# Nanobody design against an Actinomycetes sterol-binding protein

The target is a sterol-binding protein from Actinomycetes: MATLEECRAALTQLTEDIAEDGAKINFDRSLSARIKDLDVVLKGRFENGAFSEIEEATDPAADIKLTLTSDDLVAMCAGELNAMKAMATGRLKLDASLGDMMKLRQLLK

Starting nanobody, numbered sequentially along the chain: QLQLVESGGGLVQAGGSMRLSCAASRNIRYNPVGWHRQAPGKQRELVAKITLSSTDYADSVKGRFTISRDNTKNTVYLQMNSLKVEDTAVYYCAAENGVTGRLYWGQGTQVTVSS

All structures here are modeled, and every effect on binding is a computed estimate, untested by experiment.

## The CDR loops and the target's helices

The first variant is Y30F/L52Y. Binder Y30 lies against target A9, A10, Q13, V74 and A78 and hydrogen-bonds to E6's backbone, while binder L52 also covers V74 and A78. Predicted binding is improved, and this becomes the parent sequence for further swaps. F30 keeps the packing but loses the E6 bond, and Y52 now hydrogen-bonds to E6. Both rings plausibly suit this nonpolar patch, though neither swap is tested alone.

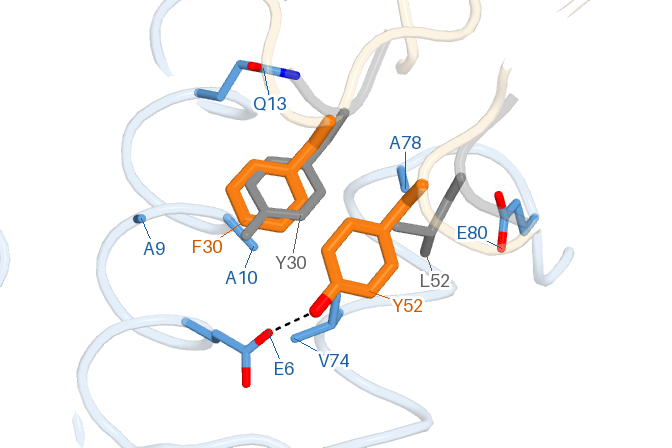
Y30F/L52Y near target E6, V74 and A78, with old side chains gray, new ones orange and target residues blue. These views use one predicted model apiece and draw its polar contacts as dashes; a bond that most other predictions lack is treated as absent in the text.

R26N/F30S replaces that phenylalanine and binder R26, which forms salt bridges with target E16, D17 and E20. The variant ranks far lower. No reliable pose emerges, probably because charge pairing and nonpolar bulk disappear together.

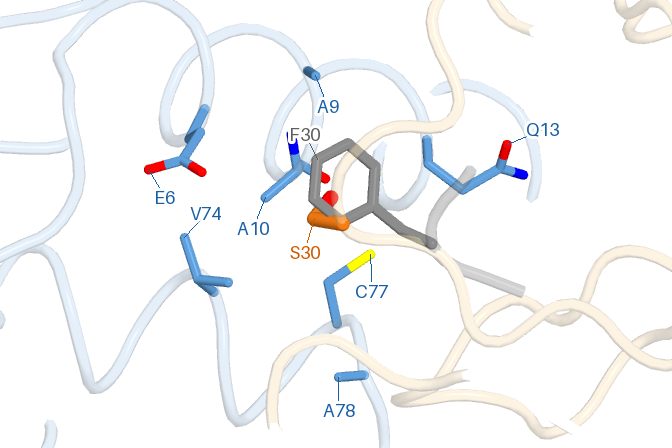
F30S beside target A9, A10, V74 and A78.

F30Y/V99I restores the ring's hydroxyl and enlarges binder V99, which touches target L14, D17 and I18. Computed binding goes down. I99 trades D17 for target L107 and L108. Y30 packs as before, but neither it nor binder Y52 bonds to target E6, so the hydroxyl may be unsatisfied.

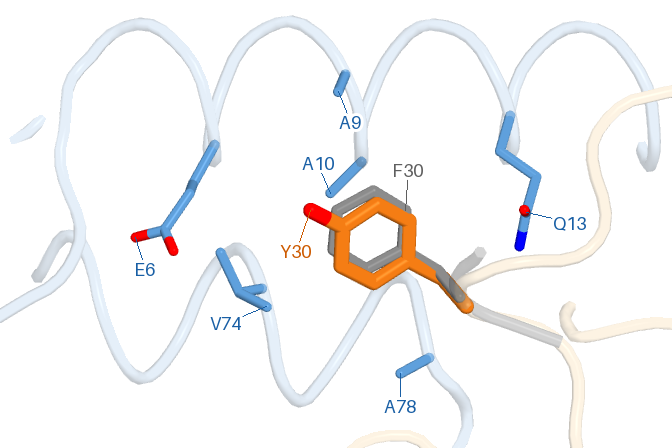
F30Y among target E6, A10 and V74.

N27T/E96P changes binder N27, which grazes target Q13 and E16, and binder E96, which grazes target K109. Predicted binding is greatly reduced. T27 remains peripheral and P96 makes no lasting contact. Such marginal contacts explain little, although proline may distort CDR3.

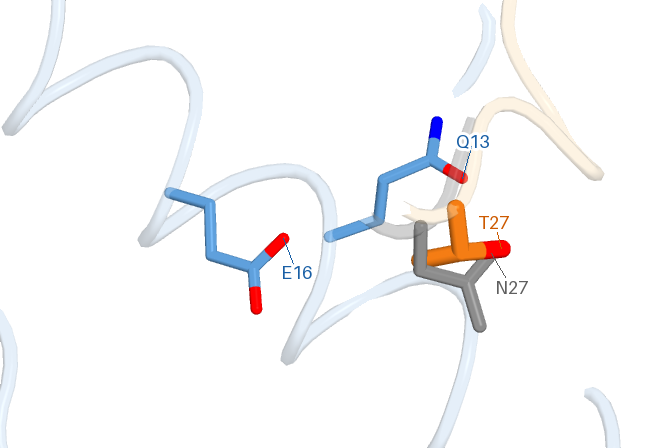
N27T next to target Q13 and E16.

## Around target Q13 and the nonpolar patch

In R29P/N31S, binder R29 starts with a salt bridge to target E5 and a backbone bond to Q13, and binder N31 hydrogen-bonds to target Q13 and D17. The pair is predicted to stabilize the complex and joins the parent sequence. P29 only brushes Q13, S31 keeps its Q13 bond, and binder F30 reaches target C77. Several polar contacts vanish, so the benefit may come from a stiffer, better-seated CDR1.

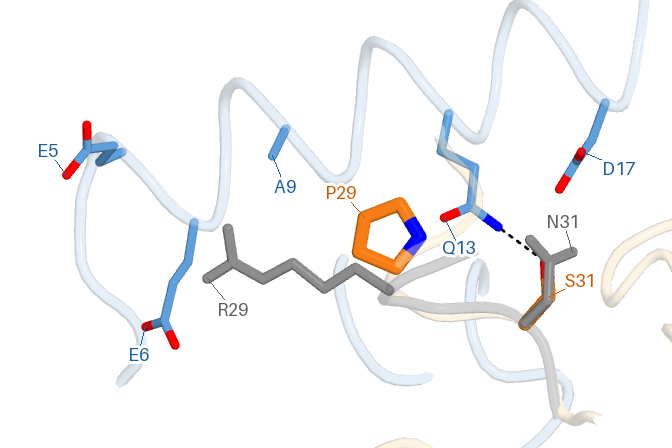
R29P/N31S with target E5, Q13 and D17.

F30D/T100Y alters the binder's ring on the nonpolar patch and its T100, which hydrogen-bonds to target D21. Computed binding drops sharply, with no dependable pose. Burying a carboxylate among nonpolar side chains is probably costly, and the bulky tyrosine may contribute.

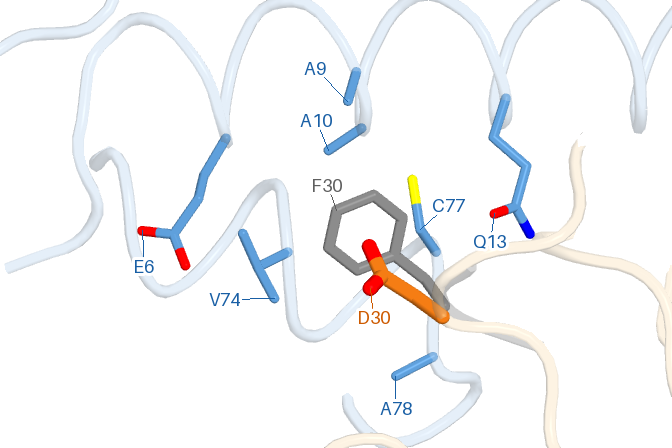
F30D laid onto the parent's pose, near target A10, V74 and C77.

Y52N/Y104D removes binder Y52, which contacts target E6 and V74, and binder Y104, which rests on target E20 and bonds to D21. Predicted binding is essentially unchanged, and the parent sequence stays. N52 barely reaches the target, and D104 sits near the like-charged E20. Binder F30 gains contact with E6, but the contacts do not clearly explain this tolerance.

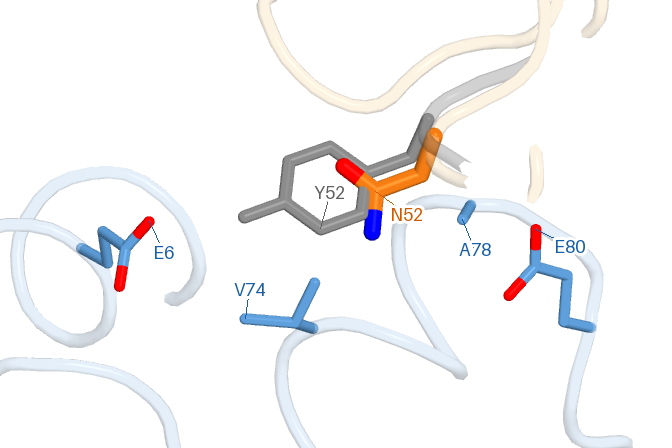
Y52N facing target E6, V74, A78 and E80.

I28T/F30L changes binder I28, which leans on target Q13, along with the ring on the patch. It ranks far below the parent sequence and cannot be placed confidently. Leucine may be a poor substitute for a flat ring, or threonine may undermine the loop.

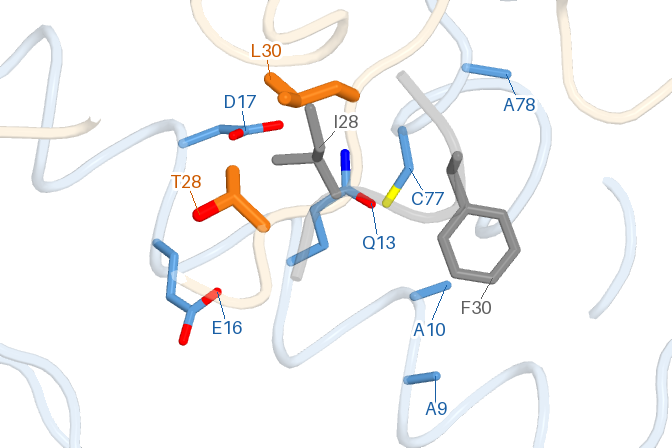
I28T/F30L laid onto the parent's pose, near target A10, Q13 and A78.

## The acidic helix face and its neighbors

P29L/T100Q swaps binder P29, lightly touching target Q13, and binder T100, bonded to target D21. The pair is predicted to destabilize the complex strongly. L29 gains a backbone bond to Q13, but Q100 only skims D21, and salt bridges to target E16 and K109 disappear. Lost loop rigidity or poor fit of the longer glutamine could be responsible.

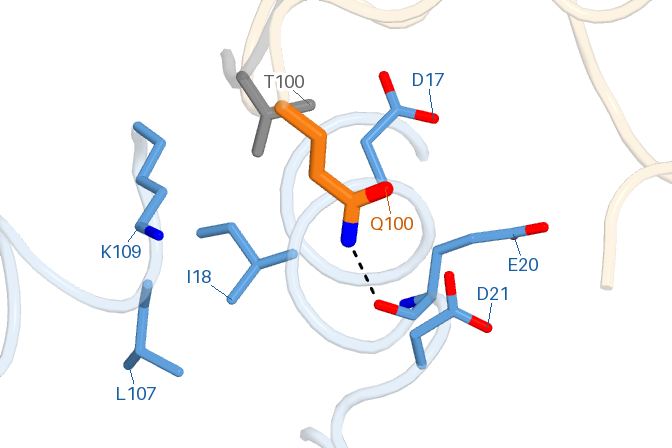
T100Q near target I18, D21 and K109.

S31D/Y52L replaces the binder's hydrogen-bond partners for target Q13 and E6, respectively. Predicted binding is reduced. D31 keeps the Q13 bond but approaches target D17, while L52 packs against target V74, A78 and E80 without bonding to E6. Repulsion between the aspartates is a plausible contributor.

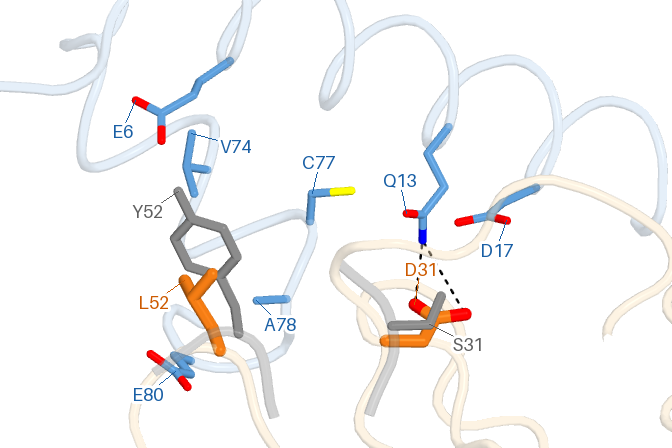
S31D/Y52L with target E6, Q13, D17 and V74.

R26Y/S31G removes the binder arginine paired with target E16, D17 and E20, and the serine bonded to target Q13. Computed binding goes down steeply. Y26 still touches E16 and hydrogen-bonds to D17, and G31 bonds to Q13 through its backbone. A neutral ring probably cannot replace the charge pairing, and glycine may loosen the loop.

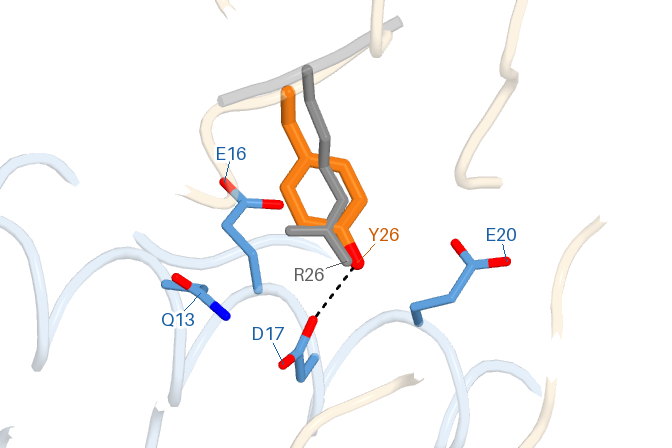
R26Y opposite target E16, D17 and E20.

In P32L/G101N, binder P32 initially rests on target A78, and binder G101 grazes target K109. The variant ranks lower. Neither new residue holds a contact, and binder E96 and V99 lose their links to K109. The original proline and glycine may support the shapes of their loops.

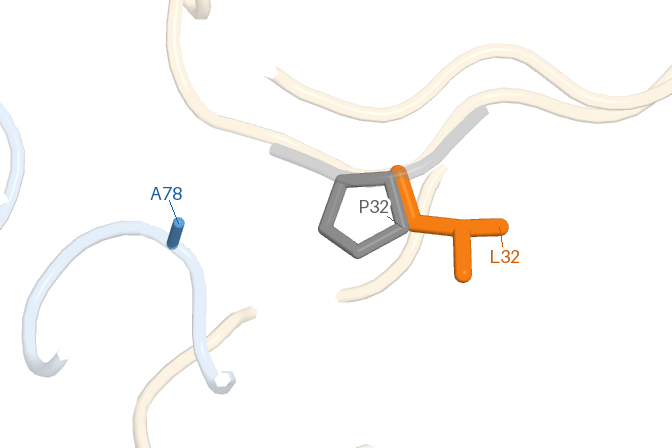
P32L beside target A78.

I28L/V99A reshapes binder I28, against target Q13, and trims binder V99, against target D17 and I18. Predicted binding is reduced. L28 makes only glancing contact, and A99 keeps just a backbone bond to target K109, suggesting a cost from lost packing.

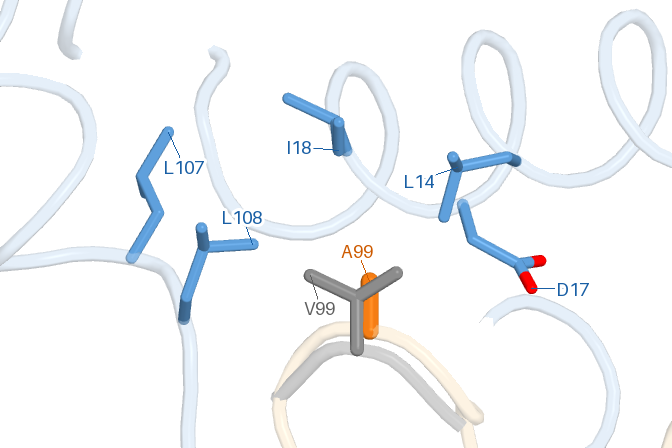
V99A near target L14, D17 and I18.

P29Q/N97R changes the binder proline beside target Q13 and binder N97, which hydrogen-bonds to target D21 and the D17 backbone. This variant ranks much lower. Q29 barely meets Q13. R97 forms a salt bridge with D17, but binder R26 loses target E16 and binder L2 loses target E20. The long arginine may displace its neighbors, and losing proline may also matter.

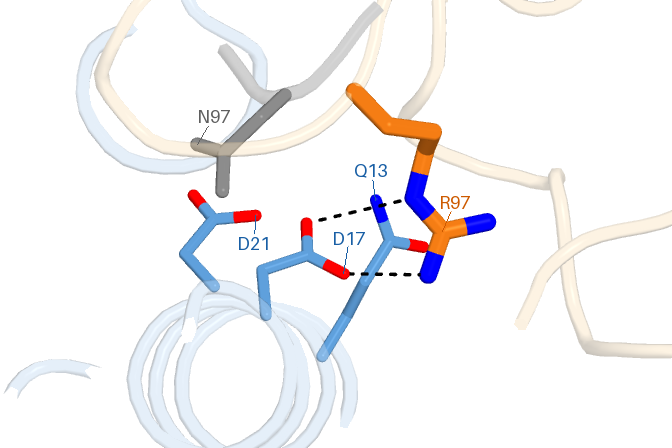
N97R with target Q13, D17 and D21.

F30V/Y104H shrinks the binder's ring on the nonpolar patch and its tyrosine on target E20 and D21. Computed binding goes down. H104 preserves those contacts, whereas V30 no longer reaches target A9 or C77, making an underfilled patch the likelier cause.

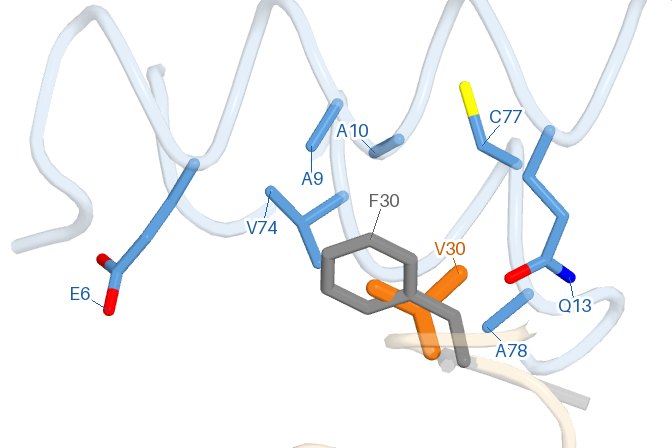
F30V among target A9, A10, V74 and C77.

## CDR3 and the target's C-terminal end

N97S/Y104H pairs the same histidine swap with shortening of binder N97, which contacts target D17 and D21. It ranks higher, and both swaps enter the parent sequence. S97 hydrogen-bonds to D17, H104 bonds to target E20, and binder T100 settles against target I18. The smaller side chains may let CDR3 seat more comfortably, though their shares are unresolved.

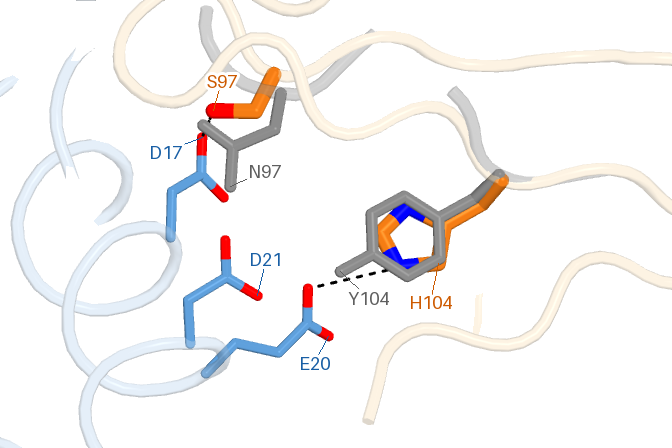
N97S/Y104H along target D17, E20 and D21.

I28L/T100N alters binder I28, on target Q13, and binder T100, now on target I18 and L107. Predicted binding is heavily reduced. Both replacements merely brush the target. The original residues branch near the backbone, a shape that may help them pack here.

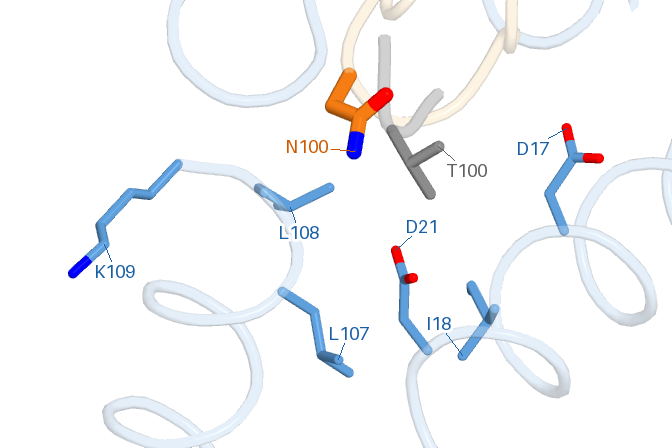
T100N near target I18, D21 and L107.

G101T/R102G changes binder G101, at the edge of target K109, and binder R102, which pairs with target D21 but lies near the like-charged K24. Computed binding is about the same, so the swaps are not kept. T101 packs against K109 and makes a backbone bond to target L107, perhaps offsetting the lost salt bridge.

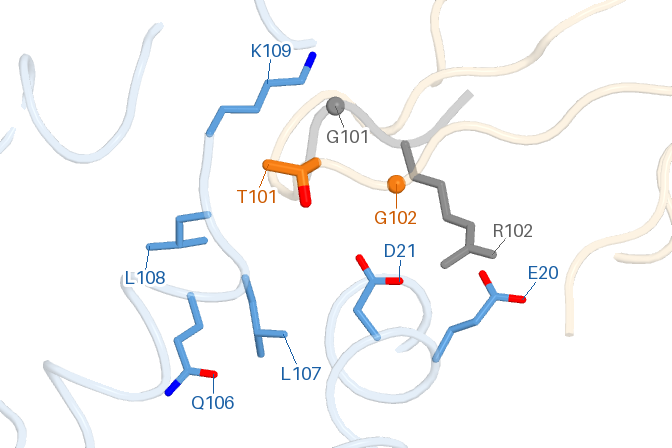
G101T/R102G with target D21, L107 and K109.

## The whole interface

The best design carries R29P/Y30F/N31S/L52Y/N97S/Y104H and ranks far higher than the start, with a confidently modeled interface.

Its sequence is: QLQLVESGGGLVQAGGSMRLSCAASRNIPFSPVGWHRQAPGKQRELVAKITYSSTDYADSVKGRFTISRDNTKNTVYLQMNSLKVEDTAVYYCAAESGVTGRLHWGQGTQVTVSS

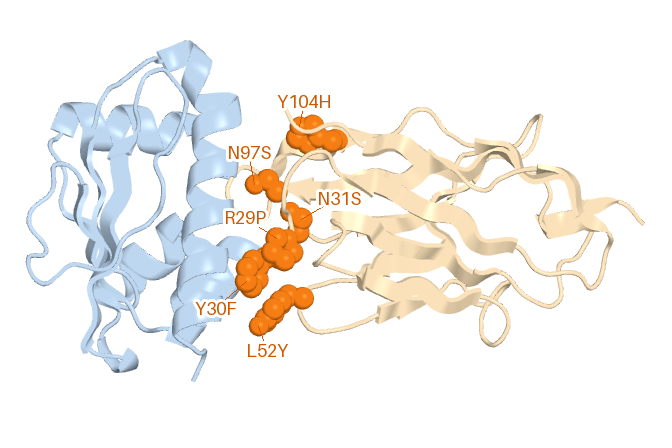
The final complex, with the target pale blue, the binder pale orange and side chains changed from the start as orange spheres.

The predictions favor phenylalanine at binder position 30, covering target A9, A10, V74, C77 and A78, and arginine at binder position 26, facing target E16, D17 and E20. Around these, they favor binder I28, P29, S31 and P32, which probably shape CDR1. In CDR3 they favor a small polar residue at 97 for target D17, and compact, branched V99 and T100 against target L14, I18 and L107. Binder Y52 and H104 supply hydrogen bonds to acidic partners, but these positions, like 102, appear more tolerant.

The predictions argue against shrinking or charging binder position 30, neutralizing 26, placing an acid at 31, lengthening 97 or 100, and putting proline at 96. Because all swaps come in pairs, each single-position preference remains an inference.